The target is human RNA-binding protein 26 (RBM26).

Target sequence: TKLELRKVPPELNNISKLNEHFSRFGTLVNLQVAYNGDPEGALIQFATYEEAKKAISSTEAVLNNRFIKVYWHRE

Starting antibody Fv, numbered sequentially along each chain: VH: QVQLQESGAGLVKPSETLSLTCGVAGGSFSNYYWSWIRQPPGKGLEWIGEIYHSGSINYNPSLKSRVTISVDTSKSQFSLKLSSVTAADTAVYYCARSPHYSWTDGGWFDYWGQGTLVTVSS VL: DIQMTQSPSILSASVGDRVTITCRASQSIDSWLAWYQQKPGKAPTLVIYDASSLESGVPSRFSGTESGTEFTLTISSLQPDDFATYYCQQYTTYPLTFGQGTKLEIK

The two are predicted to dock like this:
Amino acid sequence: TKLELRKVPPELNNISKLNEHFSRFGTLVNLQVAYNGDPEGALIQFATYEEAKKAISSTEAVLNNRFIKVYWHRE
Amino acid sequence: QVQLQESGAGLVKPSETLSLTCGVAGGSFSNYYWSWIRQPPGKGLEWIGEIYHSGSINYNPSLKSRVTISVDTSKSQFSLKLSSVTAADTAVYYCARSPHYSWTDGGWFDYWGQGTLVTVSS
Amino acid sequence: DIQMTQSPSILSASVGDRVTITCRASQSIDSWLAWYQQKPGKAPTLVIYDASSLESGVPSRFSGTESGTEFTLTISSLQPDDFATYYCQQYTTYPLTFGQGTKLEIK
């Protein structure tokens, strides 16, 4: 249910912008910017796996930046 | 076997709008980023911007206030408009394709049009 | 913006020579760098992507390497067809930027 972002430009790495993009795919239950001490990192958690899968499978660029990397988060 | 071809007027008056179209043949139009890149005579390359088939756009900040890129997926075409041109906008204009595959977000240009010279002169 | 600085600006060489062209990024770009060859009056053509991956159809005498923010294009045995201008280009972030070019001339 968790996605990890990398290479998010710091000016776009804020709760408002990330919520605006990702809420289109489902209900967000957790959203952390500068995740794990990385100013370009973020954590996105959806309520369900299907919502997270929809988000990572989207061909739409995160925040209109195709170079932002999206991964499944590993515990 | 993808082929890209630029078309449009080669002479534009100062302060007017430069307008070009790139036709894409021989391959999928969807799931690629389509770019405009220019090269002033005898000089290097400048990325102008890109468009995705969905209409998502990124512009070079240096040109953002004057540039419009658009796409017509039904015709496999994308276009460039650059307003308020000056002599500094004289260049060969290229259209180019950037891959977007399952294993890469791309960013390099694997196919280029032949280029078209646009001269800004009164 | 990430500046890409190429050296040398002009390189004179003979057929059969081993030549190297360098490109330095103003900040880290990982391996997200491409090399292009451009002949007069023609569009650029892709030679290398992802710093070291050879594009299909490009002769094996071309190779790319990286060390930190410095990237090198090598032609192991120069052929007549290789005289051209070479550009590097980064794609780690917007705007996409090119080096100023290196003109490879016959000596």

All structures and effects on binding described here are computed predictions, not measurements.

The first mutant carries heavy-chain Y52T in CDR-H2, and under this substitution the predicted affinity probably moves downward. The tyrosine only grazes target T59, and the shorter threonine keeps no steady contact. Heavy-chain H100 and G106 gain hydrogen bonds elsewhere, so the contacts do not clearly explain a loss. The starting design remains the current lead.

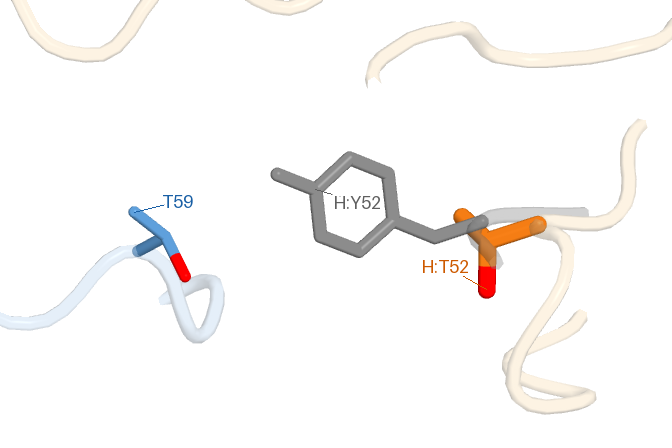
Heavy-chain Y52T near target T59, with the old side chain in gray, the new one in orange and the target in blue. In every panel, a dashed line is a polar contact in that particular model; the text counts only contacts that most of the models share.

Modeling suggests that, upon heavy-chain W103A in CDR-H3, the binder loses affinity for the target. Neither tryptophan nor alanine holds a steady contact, and other residues of the loop gain polar contacts with target T59 and R66. The large ring may help shape the loop, but the contacts themselves offer no explanation. The substitution is dropped.

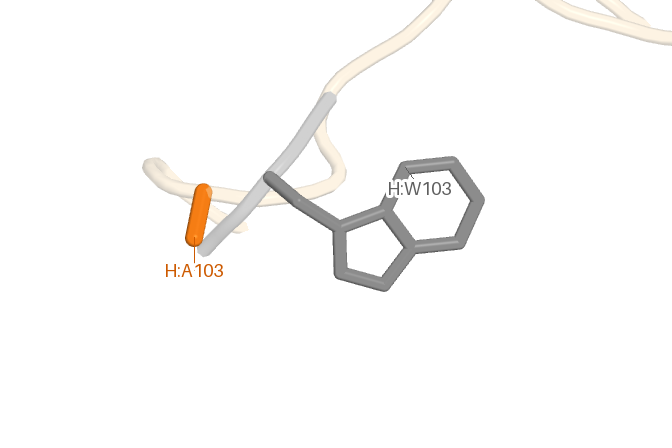
Heavy-chain W103A, with no target residue close enough to be drawn.

Computed for heavy-chain W103Y: much tighter binding to the target. Where tryptophan has no lasting partner, tyrosine lies against target I56, S58, E60, V62 and V70 and hydrogen-bonds to the E60 backbone. Heavy-chain H100 also settles against target T59 and R66, bonding to the T59 backbone. A single ring with a hydroxyl seems to suit this partly hydrophobic patch, which alanine is too small to fill and tryptophan may be the wrong shape to enter. This mutant becomes the current lead.

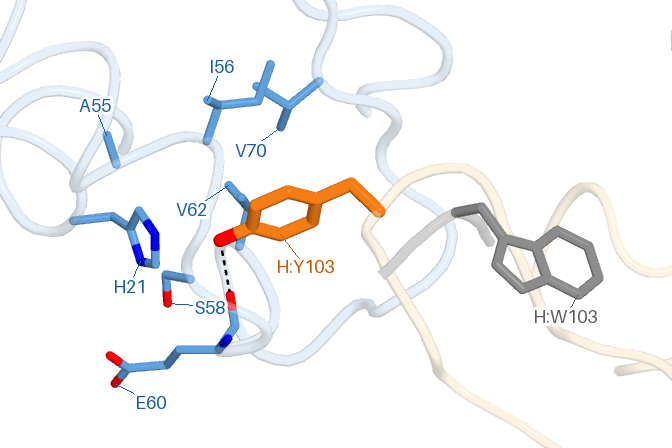
Heavy-chain W103Y, with the old binder laid onto the new pose, among target H21, A55, I56, S58, E60, V62 and V70.

In comparison to the current lead, the binder carrying heavy-chain H100L and G107E shows a large loss of predicted affinity. In the lead, H100 engages target T59 and R66, while G107 just brushes target R66 and F67. The mutant cannot be placed reliably on the target, so its contacts are unknown. Leucine lacks histidine's polar ring and glutamate adds bulk and charge at a flexible point in CDR-H3, so either could be responsible. Neither is kept.

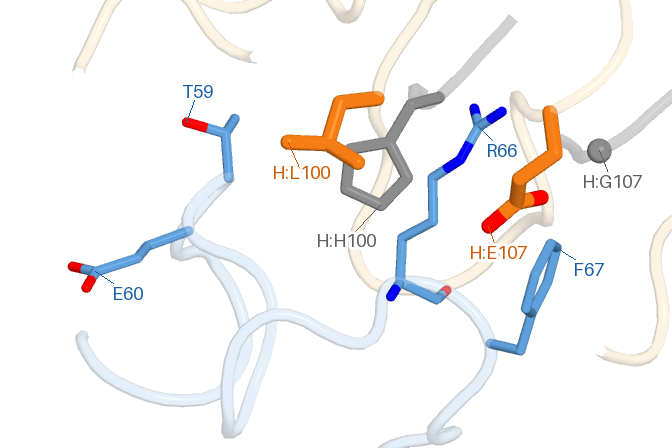
Heavy-chain H100L and G107E with target T59, E60, R66 and F67.

Under heavy-chain I57T and H100F together, the predicted affinity moves slightly upward. Position 57 in CDR-H2 bonds to target N64 through its backbone with either side chain. At position 100, phenylalanine gives up the hydrogen bond to target T59 but still rests on T59 and R66, and now reaches A61. Heavy-chain Y52 picks up a bond to the T59 backbone, and heavy-chain Y103 extends to target A61 and K69. Broader packing may account for the small gain, although the two effects are not separated. Both substitutions are carried forward.

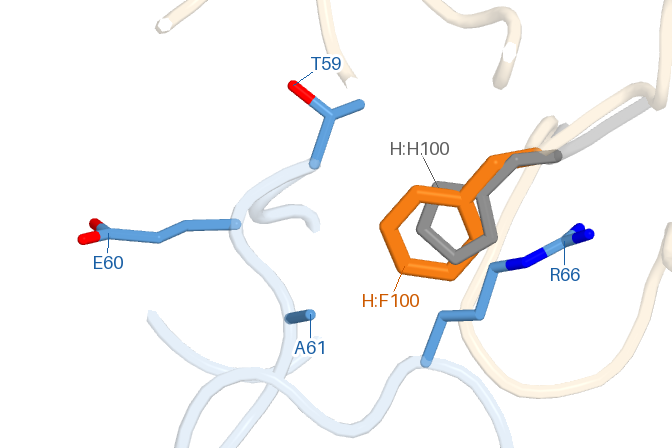
Heavy-chain H100F with target T59, E60, A61 and R66.

Modeling suggests that, upon light-chain T92W in CDR-L3, the binder loses a little affinity. Threonine only skims target K7 and F67, whereas tryptophan leans on K7 and bonds to it through the backbone. Light-chain W32 also meets that lysine, but light-chain D30 loses its salt bridge to it. The added packing apparently does not repay the cost of accommodating a bulky ring, and the current lead stands.

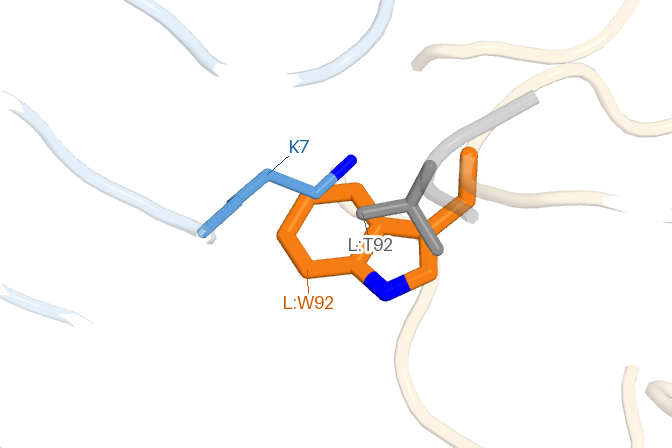
Light-chain T92W beside target K7.

Computed for light-chain T92S: essentially unaltered binding to the target. Serine turns threonine's marginal contact into a hydrogen bond with target K7. Once again light-chain W32 comes against the lysine and the light-chain D30 salt bridge disappears. With this small polar side chain the gains and losses seem to cancel, and the substitution is not adopted.

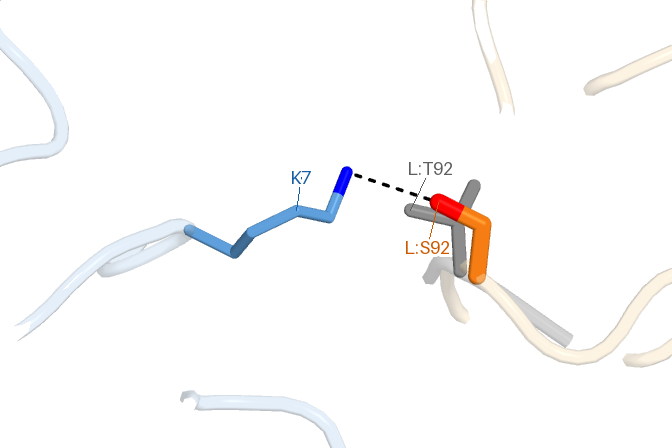
Light-chain T92S beside target K7.

In comparison to the current lead, the mutant carrying heavy-chain Y33P and F100H shows a steep fall in modeled affinity. In the lead, both rings press on target R66, and F100 also covers target T59 and A61. No dependable bound structure emerges for the mutant. Since an earlier lead tolerates histidine at position 100, proline is the likelier cause: it removes a ring beside the arginine and constrains the CDR-H1 backbone. Both substitutions are discarded.

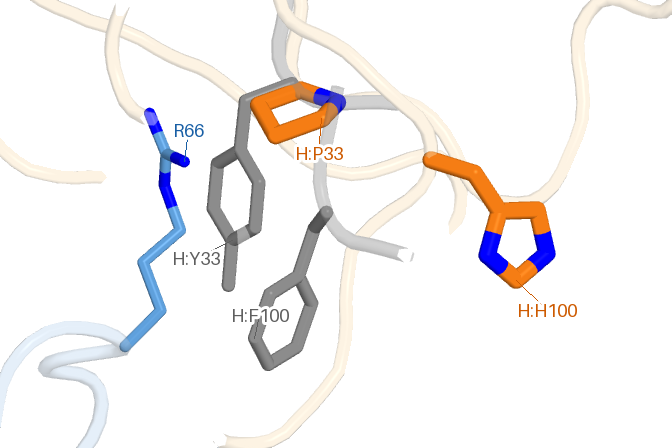
Heavy-chain Y33P and F100H near target R66, with the old binder laid onto the new pose.

Under light-chain T92D, the predicted affinity moves upward. Aspartate replaces a glancing contact with a salt bridge to target K7, although heavy-chain Y103 stops resting on target K69. Serine and tryptophan also reach K7 without any benefit, which suggests that the negative charge is what counts. This mutant becomes the current lead.

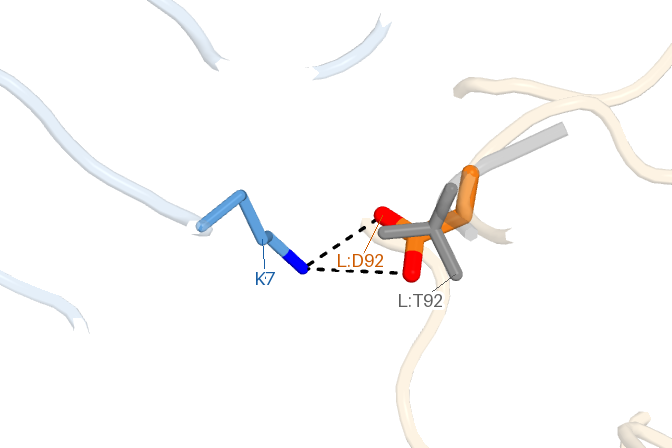
Light-chain T92D beside target K7.

Modeling suggests that, upon heavy-chain N58L and G106V, the binder loses much of its affinity. Leucine trades the asparagine's hydrogen bond with the target N64 backbone for packing against F67. Valine, like glycine, hardly reaches target R66, and it only skims K69. Heavy-chain S56 gains contacts with target N64 and heavy-chain E50 with R66, while heavy-chain N31 and Y52 lose theirs with T59. This pattern suggests an unfavorable shift of the loops, which cannot be assigned to either substitution alone. Neither is kept.

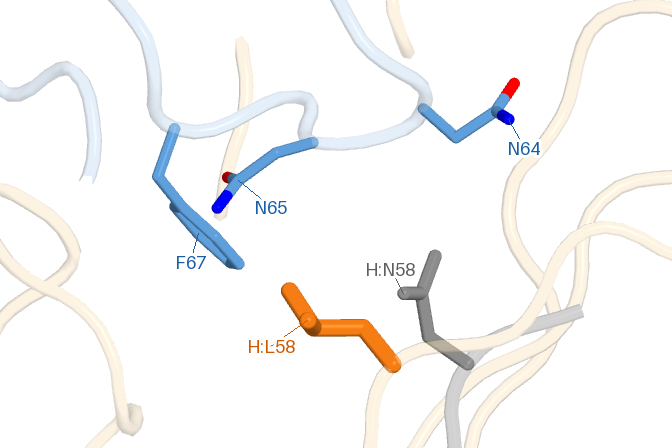
Heavy-chain N58L with target N64, N65 and F67.

Computed for heavy-chain T57E with light-chain W32L: about the same binding to the target. Glutamate preserves the backbone bond to target N64, as isoleucine and threonine do. In CDR-L1, leucine retains little of tryptophan's contact with target K69, and heavy-chain T104 also leaves that lysine. Unless the substitutions offset each other, packing against K69 appears to contribute little. The current lead is unchanged.

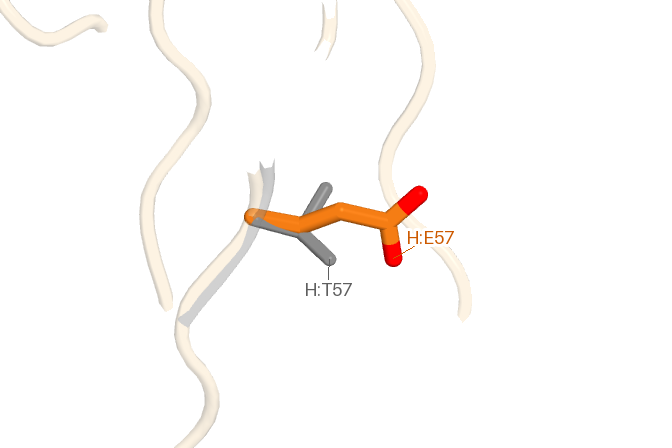
Heavy-chain T57E, with no target residue close enough to be drawn.

In comparison to the current lead, the binder carrying heavy-chain G106I and light-chain D92Y shows a large loss of predicted affinity. Tyrosine lies against target K7 and bonds to it through the backbone, but cannot form aspartate's salt bridge. Isoleucine gains a backbone bond to target R66, while heavy-chain S98 and P99 lose theirs to that arginine and heavy-chain N31 loses its bond to target T59. New bonds from heavy-chain S102 to target I56 and V70 evidently do not compensate. Both the missing charge and a rearranged CDR-H3 may contribute, and the pair is dropped.

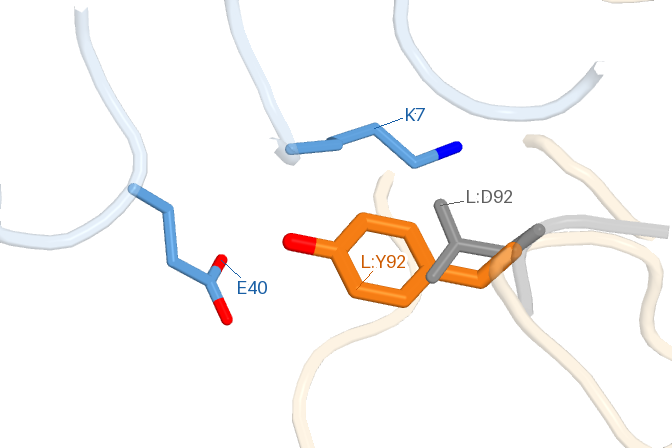
Light-chain D92Y with target K7 and E40.

Under heavy-chain G106T and light-chain T93R, the computed affinity moves upward. Where glycine has only a faint contact, threonine hydrogen-bonds to target R66 and nestles against R66 and F67. It is close to valine in size, so its hydroxyl may be the useful difference. At light-chain position 93, previously without a steady partner, arginine forms a salt bridge with target E40, despite sitting near the like charge of K7. Heavy-chain Y103 gains a backbone bond to target K69, while heavy-chain P99 loses its bond to R66 and heavy-chain T104 its packing on K69. Either substitution could supply the gain, and both are carried forward.

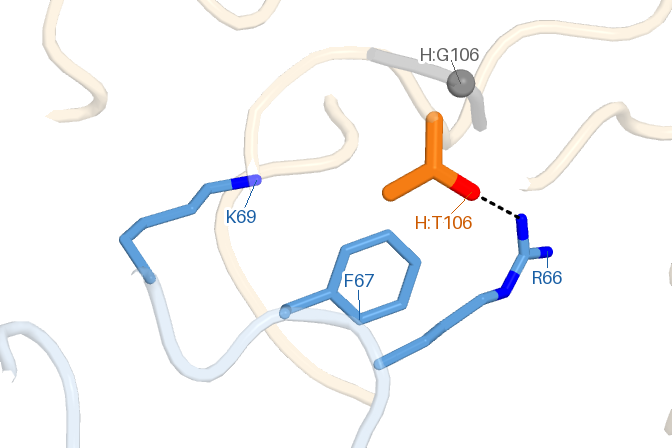
Heavy-chain G106T with target R66, F67 and K69.

Modeling suggests that, upon heavy-chain S98D in CDR-H3, the binder loses affinity for the target. Serine's hydrogen bond to target R66 gives way to a salt bridge and packing, and heavy-chain T104 returns to target K69, so the contacts alone do not explain the loss. The arginine already pairs with heavy-chain E50, and a second carboxylate may cost more in repulsion and lost hydration than it returns. Serine stays.

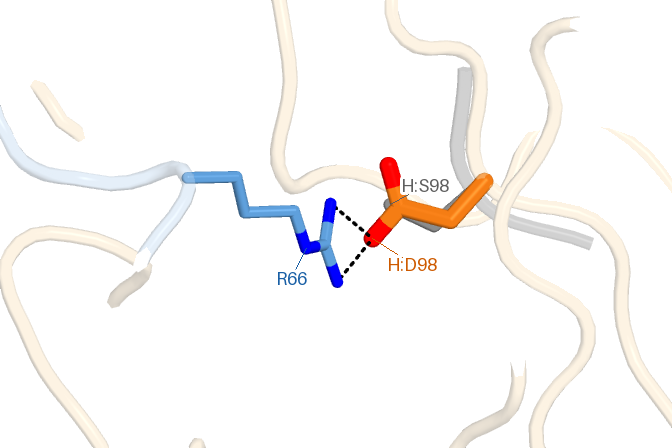
Heavy-chain S98D beside target R66.

The best design overall combines heavy-chain I57T, H100F, W103Y and G106T with light-chain T92D and T93R, and it is predicted to bind far better than the starting design.

Final sequence: VH: QVQLQESGAGLVKPSETLSLTCGVAGGSFSNYYWSWIRQPPGKGLEWIGEIYHSGSTNYNPSLKSRVTISVDTSKSQFSLKLSSVTAADTAVYYCARSPFYSYTDTGWFDYWGQGTLVTVSS VL: DIQMTQSPSILSASVGDRVTITCRASQSIDSWLAWYQQKPGKAPTLVIYDASSLESGVPSRFSGTESGTEFTLTISSLQPDDFATYYCQQYDRYPLTFGQGTKLEIK

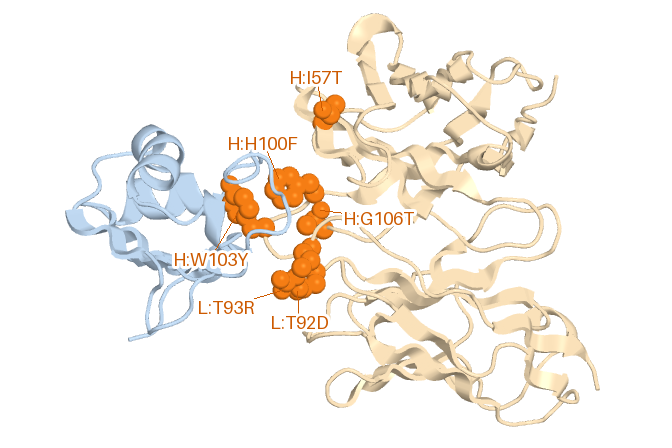
The whole final complex, with the target in pale blue, the binder in pale orange and the side chains that differ from the start as orange spheres.

The predictions favor a binder that surrounds target R66 and F67 and fills the patch formed by I56, V62 and V70. The clearest preference is for tyrosine at heavy-chain 103, where it covers that patch and bonds to the target E60 backbone. Around R66, the favored arrangement has aromatic rings at heavy-chain 33 and 100, an acid at 50 and small hydroxyl side chains at 98 and 106, although the choices at 100 and 106 are supported only by paired substitutions. Light-chain Y91, Y94 and L96 give target F67 a hydrophobic surface. Heavy-chain N58 and the backbone of position 57 hold target N64, with apparent freedom in the side chain at 57. Along the light chain, matching charges are favored: aspartate at 92 for target K7, D30 for target R6 and K7, and possibly arginine at 93 for target E40.

The predictions disfavor alanine or tryptophan at heavy-chain 103, an extra acid at heavy-chain 98, a bulky ring at light-chain 92 and, probably, threonine in place of heavy-chain Y52. Heavy-chain Y33P, N58L, H100L, G106V, G106I and G107E are also best avoided, with the caveat that each appears only in a double mutant with a large predicted loss.